Researcher: The target is the RNA polymerase-binding transcription factor DksA from Desulfovibrionaceae: MTEAQKMEFKRFAEEEMDALKVEIPRLAEQVKPVAPDNAIGRISRMDTIVNQSVAEAQLSKARVRLARLEEALKRVDEDEDFGLCLDCGEPIPMARLKVMPETAYCVDCAE

The starting design is an 87-residue minibinder: SMTREELLQLMKDLAEDNGQTNPARFFDNFLIFVEKLAKFDPKLKGFAEEIKKYQKDFYRKDYDGLTFAEIIEMMADSVYKIYEKNQ

Modelled complex:
């Protein structure tokens, strides 16, 4: 990666970390057994159990993403191969890194 | 079964409620939501599977020059077509 690409990556990664640090506490409140505020769509009415289950899964993924972003920010300046797919070794497109800065895999190698 | 307008409004509400500006994160959260619904309504299994396949197509697109709101609208249009196909 060029120095300009590294700077752009760091900007997107730091923005995503800031967003996750807001989202994680919000999701943690949603997994607690609290009567929801009833500003309701039809799907949310059928979803009391589903909403808690959704929030639990989203929280788990958000925490994993935050940990991966922290690791990526350490590696971007220390690892010559940063930005290469760990499976196939091809460069991960910047368009993908802009929306998923925590990824270590290209679309074809990701599950 | 959900109407076309109800599905579109759900997508808009989920984007607004989450306060998200990252389309990949929004799509991941939306896929989780659909997969959980499919556990309670077997008619949604085909829809959930197709949405998951759409995720790779979404990641391959170049969104340069588009706002988050425009990307969400494009995503909603694509999801809507998949929902209709799986009725």
């Amino acid at each position: 990666m060029t120095e300009a690409q590294k700077m752009e990556f760091k900007r997107f990664a730091e923005e995503e970390m800031d967003a996750l640090k807001v989202e994680i506490p919000r999701l943690a409140e949603q997994v607690k057994p609290v009567a929801p505020d009833n500003a309701i769509g039809r799907i949310s009415r059928m979803d009391t159990i589903v909403n808690q289950s959704v929030a639990e899964a989203q929280l788990s993924k958000a925490r994993v993403r935050l940990a991966r972003l922290e690791e990526a920010l350490k590696r971007v300046d220390e690892d010559e191969d940063f930005g290469l797919c760990l499976d196939c070794g091809e460069p991960i497109p910047m368009a993908r890194l802009k929306v998923m800065p925590e990824t270590a895999y290209c679309v074809d190698c990701a599950e | 079964s959900m109407t076309r307008e109800e599905l579109l409004q759900l997508m808009k509400d989920l984007a607004e409620d989450n306060g998200q500006t990252n389309p990949a994160r929004f799509f991941d959260n939306f896929l989780i939501f659909v997969e959980k619904l499919a556990k309670f309504d077997p008619k949604l299994k085909g829809f959930a599977e197709e949405i998951k396949k759409y995720q790779k197509d979404f990641y391959r697109k170049d969104y340069d020059g588009l706002t988050f709101a425009e990307i969400i609208e494009m995503m909603a249009d694509s999801v809507y077509k998949i929902y209709e196909k799986n009725q």

What does the site look like?

Modeller: The target offers a charged, polar patch around Glu16, Glu23, Arg26, Gln58 and Arg65, flanked by nonpolar surfaces at Val50 and Val54 and at Val99 and Met100. The binder's second helix reaches all three areas. Its first helix meets target Arg26, and its third meets target Val107 and Asp108. All structures and binding effects discussed here are predicted rather than measured.

Researcher: Taking the start as our working design, what do F33Y and K36V do together?

Modeller: Predicted affinity decreases. In the binder's second helix, Phe33 rests against target Val54, while Lys36 contacts that valine and hydrogen-bonds to target Ser53. The variant adds a hydroxyl to the ring and removes the lysine's amine. It cannot be placed reliably on the target, so its contacts are unknown and neither substitution can be singled out.

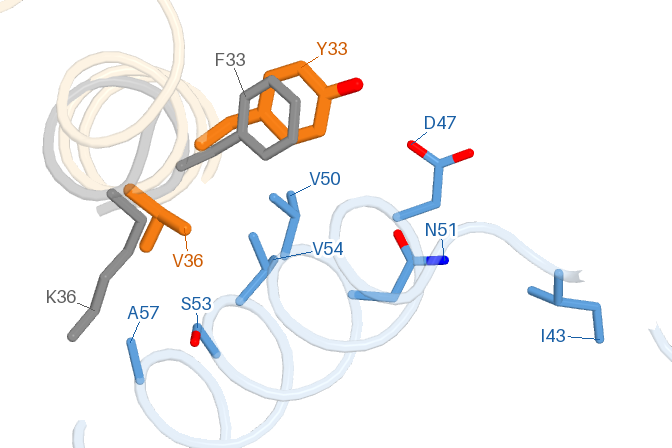
Binder substitutions F33Y and K36V near target Val50, Ser53 and Val54, with old side chains gray, new ones orange and target residues blue. Throughout, dashed lines are the polar contacts of just the one model drawn; the text follows the consensus of the predictions, so the two can differ.

Researcher: What about R25Y?

Modeller: It is predicted to be severely damaging. Binder Arg25, in the second helix, forms salt bridges with target Glu16 and Glu23, despite lying near the target's positive Arg65. Tyrosine would relieve that repulsion but give up both bridges, probably the greater cost. No dependable arrangement emerges for the variant.

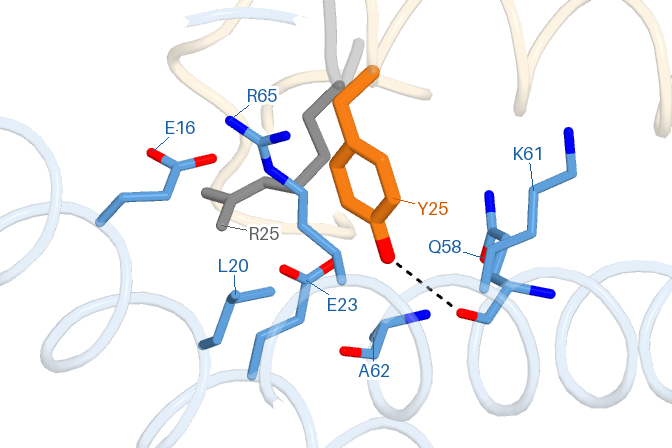
R25Y shown with target Glu16, Glu23 and Arg65.

Researcher: And L10I with D17K, in the first helix?

Modeller: The pair lowers predicted affinity. Binder Leu10 has no consistent target contact, and Asp17 only grazes target Arg26. Altered packing within the binder or a charge reversal near arginine could matter, but the variant's placement is uncertain and these sparse contacts do not explain the result.

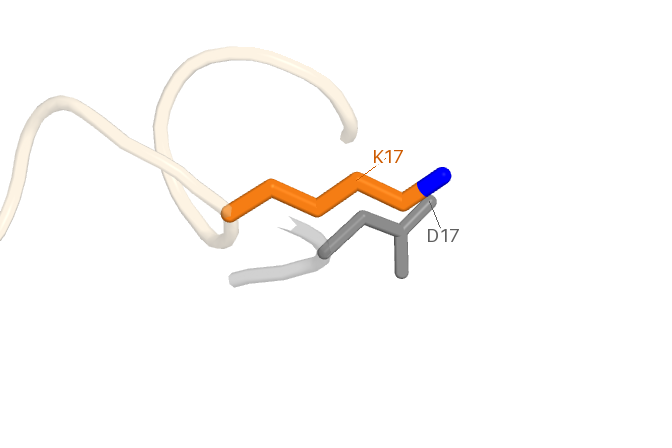
D17K on the binder, with no target residue close enough to draw.

Researcher: How does D17Y fare with N18I?

Modeller: Predicted affinity decreases sharply. Binder Asp17 is peripheral, but its neighbour Asn18 hydrogen-bonds to target Arg26, which an isoleucine side chain cannot do. That is a plausible cost, although the new contacts are unresolved and the tyrosine may contribute.

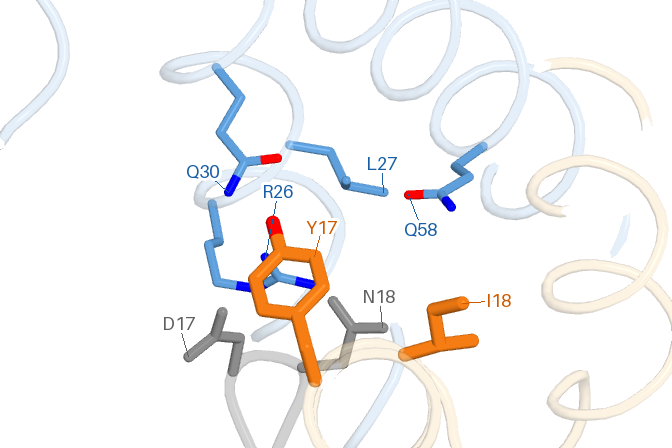
D17Y and N18I, laid onto the earlier design's pose, near target Arg26 and Gln30.

Researcher: What happens with D17K and N29F?

Modeller: This variant is predicted to be very damaging. Binder Asn29, in the second helix, hydrogen-bonds to target Glu23 and, through its own backbone, to target Gln58. Phenylalanine would put a bulky nonpolar ring among those polar partners. Without a trustworthy model of the complex, that mismatch remains an inference, and D17K's share is unknown.

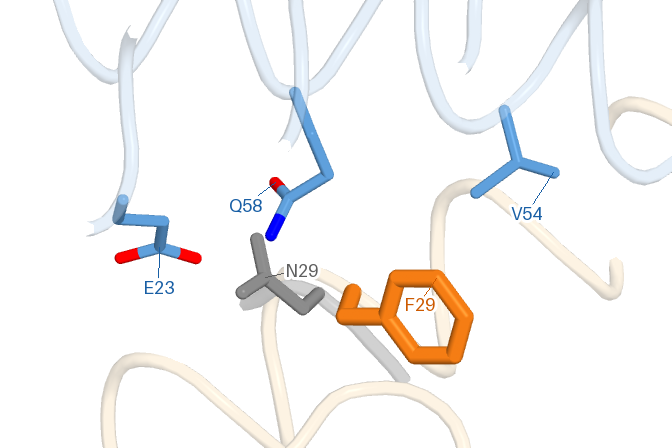
N29F beside target Glu23, Val54 and Gln58.

Researcher: And D17K combined with K36V?

Modeller: Predicted affinity increases greatly, and this becomes the working design. Binder Val36 gives up lysine's hydrogen bond to target Ser53 but nestles against Val50, Ser53 and Val54, a largely nonpolar patch that plausibly suits it. Binder Lys17 only brushes target Arg26 and Gln30. Elsewhere, binder Asn22 gains packing with target Val99 and binder Lys56 bonds to the backbone of target Asp108, while binder Ile32 loses contact with target Val54. Both substitutions appeared in losing variants with other partners, so neither earns the credit alone.

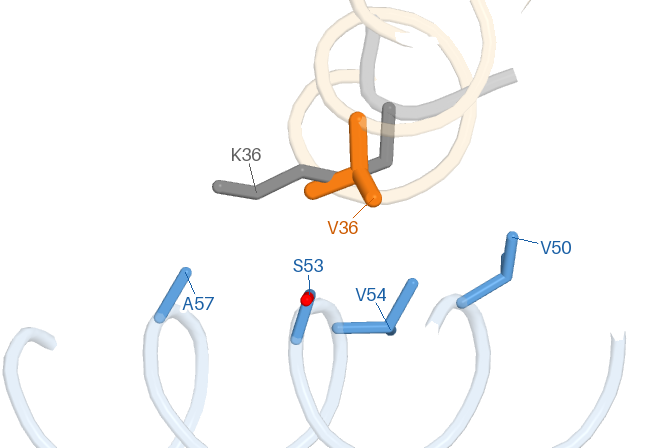
K36V against target Val50, Ser53 and Val54.

Researcher: From that design, what does R25K do?

Modeller: It causes a large decrease in predicted affinity. Binder Arg25 pairs with both Glu16 and Glu23 of the target. Lysine keeps the charge, yet yields no reliable bound position. Arginine's longer reach and broad guanidinium group may be what allow it to engage both acids.

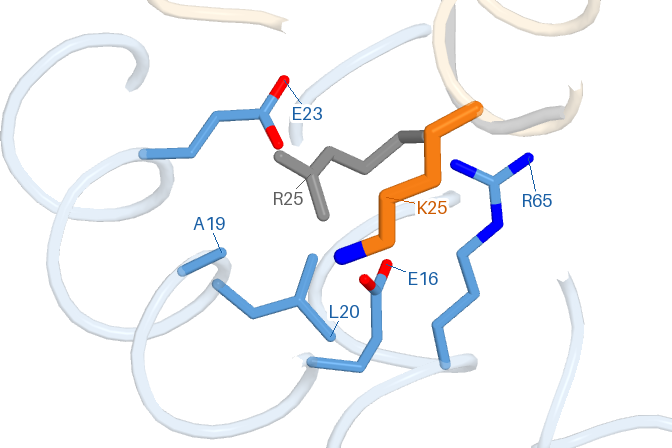
R25K, laid onto the earlier design's pose, near target Glu16, Glu23 and Arg65.

Researcher: What about K56E and R60W in the third helix?

Modeller: Together they are predicted to be strongly damaging. Binder Lys56 bonds to the backbone of target Asp108 and Ala110, and binder Arg60 forms a salt bridge with Asp108. In their place, Glu56 pairs with target Arg96, and Trp60 lies against target Pro93, Arg96 and Val107. Binder Asn22 also loses its hold on target Val99. The new contacts apparently fail to repay those losses.

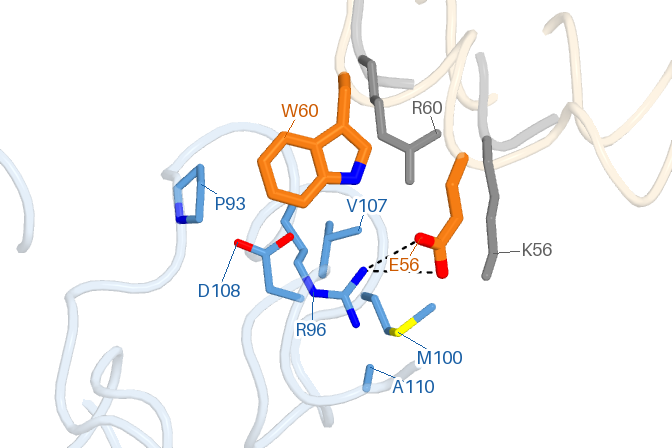
K56E and R60W among target Pro93, Arg96, Val107 and Asp108.

Researcher: And Y59L, in the same helix?

Modeller: It is predicted to be advantageous and joins the working design. Binder Tyr59 touches target Met100 and Val107, whereas Leu59 keeps only Met100. Binder Asn18 also switches from its side chain to its backbone in bonding to target Arg26. A compact aliphatic group may fit the methionine better, though the contacts alone do not explain the gain.

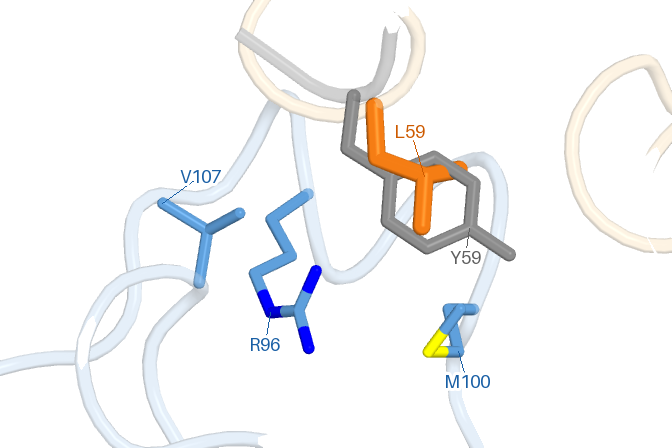
Y59L with target Arg96, Met100 and Val107.

Researcher: How do N29R and D62W compare with that?

Modeller: Predicted affinity falls steeply. Binder Asn29 links target Glu23 and Gln58, while Asp62, in a binder loop, hardly reaches target Ala95. Arginine could in principle pair with Glu23, but may be too long or be repelled by target Arg65. The variant's geometry is unresolved, and the tryptophan could also be responsible.

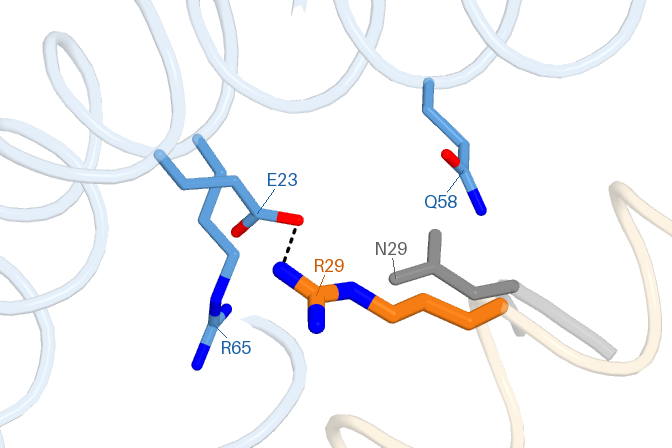
N29R near target Glu23, Gln58 and Arg65.

Researcher: What about F33Y with Y63F?

Modeller: Predicted affinity increases, so both enter the working design. Binder position 33 now only skims target Val54, with either ring. In the binder loop, Tyr63 has no lasting target contact, while Phe63 just reaches target Val99. Shedding a hydroxyl may suit that valine, but such faint contacts explain little. F33Y has now featured in both a loss and a gain, leaving its own effect unclear.

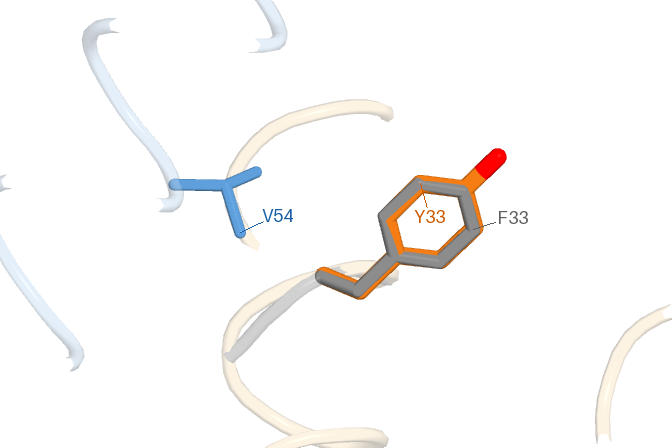
F33Y next to target Val54.

Researcher: And P23L with R25Y?

Modeller: The combination is predicted to be highly damaging. Binder Pro23 sits against target Val99 at the start of the second helix, where proline's rigidity may help set the local shape. Replacing binder Arg25 again removes the charge that pairs with target Glu16 and Glu23. The new contacts cannot be assigned, and since R25Y fares badly alone, this says little about leucine.

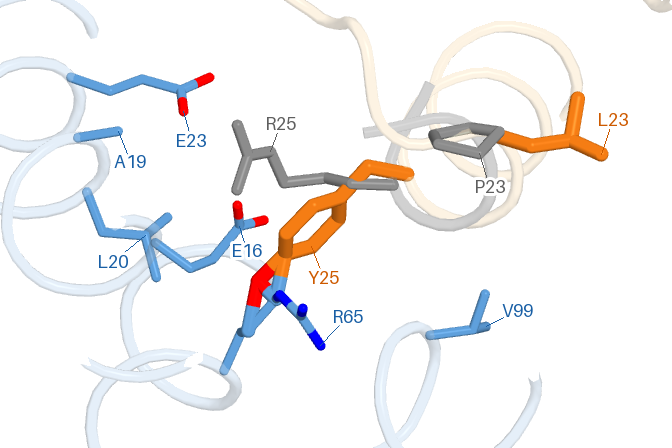
P23L and R25Y with target Glu16, Glu23 and Val99.

Researcher: What does I32L do?

Modeller: It decreases predicted affinity. Either side chain, projecting from the binder's second helix, meets target Ala57, Gln58 and Lys61. With leucine, however, binder Asn29 loses its hydrogen bonds to target Glu23 and Gln58, binder Lys17 loses its backbone bond to target Arg26, and binder Arg25 brings its charge close to target Arg65. Different branching seems to disturb the surrounding polar network.

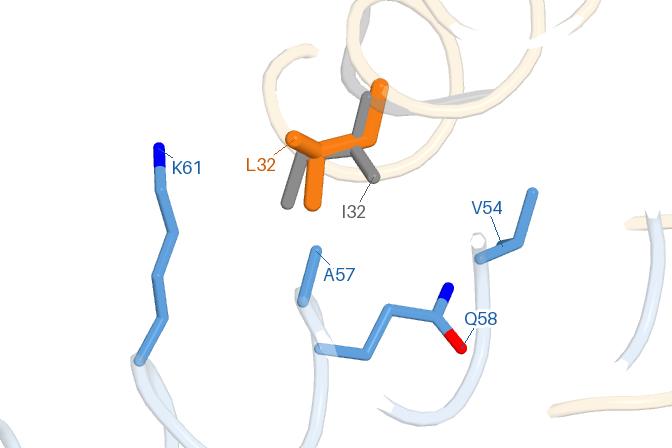
I32L beside target Ala57, Gln58 and Lys61.

Researcher: How about N18Y and N29F?

Modeller: A large loss of affinity is predicted. Binder Asn18 holds target Arg26 through both side chain and backbone, and binder Asn29 bonds to target Glu23 and Gln58. Aromatic rings probably cannot reproduce the close bonding of these small amides, although no credible bound arrangement is available to confirm it.

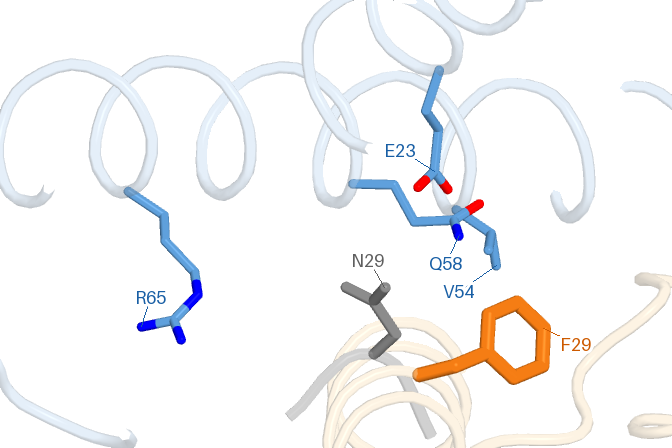
N29F shown with target Glu23, Gln58 and Arg65.

Researcher: And F40I with R60V?

Modeller: They are predicted to be damaging. Binder Phe40, in the second helix, covers target Met46, Ile49 and Val50, while Ile40 reaches only Met46. Binder Val60 still touches target Val107 but lacks arginine's salt bridge to Asp108. Binder Lys56 loses its bond to that aspartate's backbone too, and binder Asp64 loses its bridge to target Lys98. Reduced nonpolar coverage and lost charge pairing could both contribute.

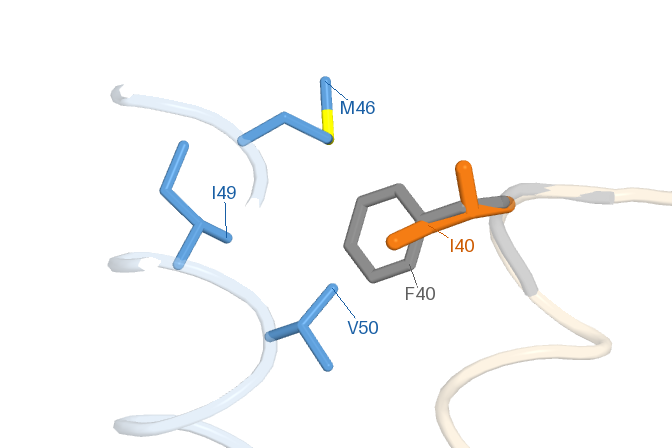
F40I against target Met46, Ile49 and Val50.

Researcher: What follows from N18Y and I32W?

Modeller: Predicted affinity decreases markedly. The binder gives up the Asn18 amide that bonds to target Arg26, and takes on a much larger side chain where Ile32 fits against target Ala57, Gln58 and Lys61. Crowding is plausible, but the variant's position is too uncertain to tell, and the two effects cannot be separated.

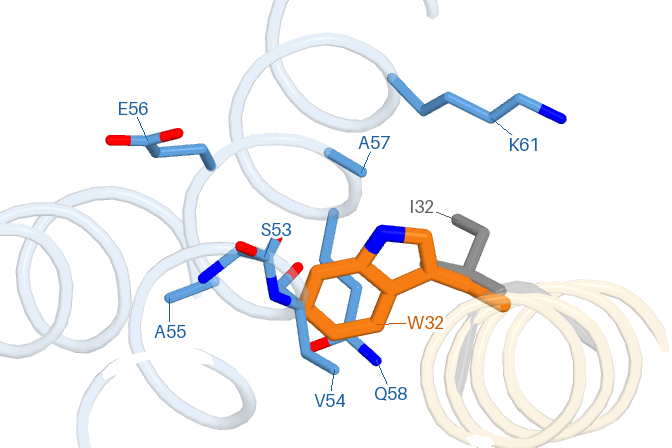
I32W, laid onto the earlier design's pose, near target Ala57, Gln58 and Lys61.

Researcher: And R25Y with N29D?

Modeller: This pair is predicted to be damaging. Binder Tyr25 lies against target Glu16, Arg65 and Met100 and hydrogen-bonds to Glu102, but arginine's salt bridges are gone. Binder Asp29 bonds to target Gln58 without keeping asparagine's link to Glu23. Binder Gln20 and Asn22 also lose their bonds to target Glu23 and Glu16, respectively. Removing a positive charge and adding a negative one probably suits these glutamates poorly.

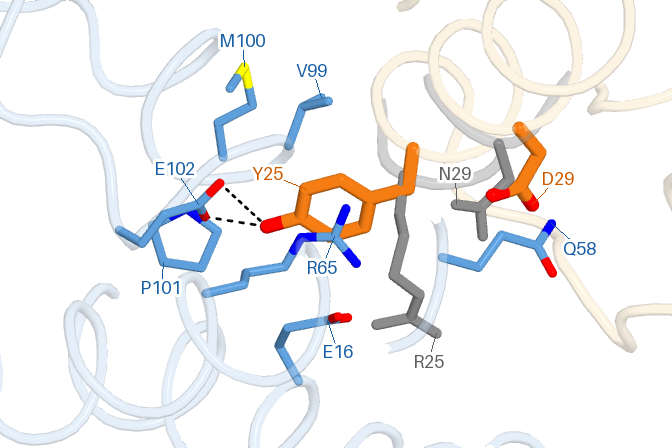
R25Y and N29D among target Glu16, Gln58, Arg65, Met100 and Glu102.

Researcher: Which design comes out best overall?

Modeller: The one carrying D17K, F33Y, K36V, Y59L and Y63F, with a confidently modelled interface and far higher predicted affinity than the start: SMTREELLQLMKDLAEKNGQTNPARFFDNFLIYVEVLAKFDPKLKGFAEEIKKYQKDFLRKDFDGLTFAEIIEMMADSVYKIYEKNQ

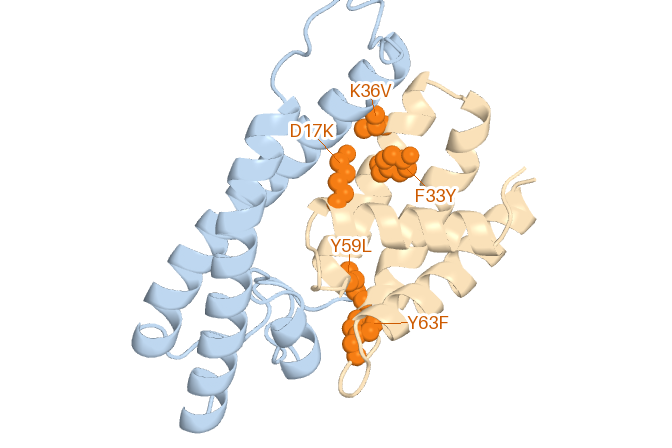
The whole final complex, with the target pale blue, the binder pale orange and side chains that differ from the start as orange spheres.

Researcher: So what does this target want from a binder?

Modeller: The predictions favor a polar centre with closely fitting nonpolar flanks. Single substitutions give the clearest guidance for the binder: arginine at 25 to span target Glu16 and Glu23, isoleucine over leucine at 32, and leucine over tyrosine at 59 against target Met100.

Paired substitutions support the rest less directly. They favor asparagines at binder 18 and 29, facing target Arg26 and the Glu23 and Gln58 pair. Around target Val50 they favor binder Phe40 and Val36, the latter gaining alongside Lys17. Near target Asp108 they favor positive side chains at binder 56 and 60.

The predictions discourage replacing binder Arg25, even with lysine, putting bulky groups at 18, 29 or 32, and stripping positive charge from 56 and 60. Even a substitution that keeps its own contacts can lower predicted affinity when the hydrogen bonds around it are lost.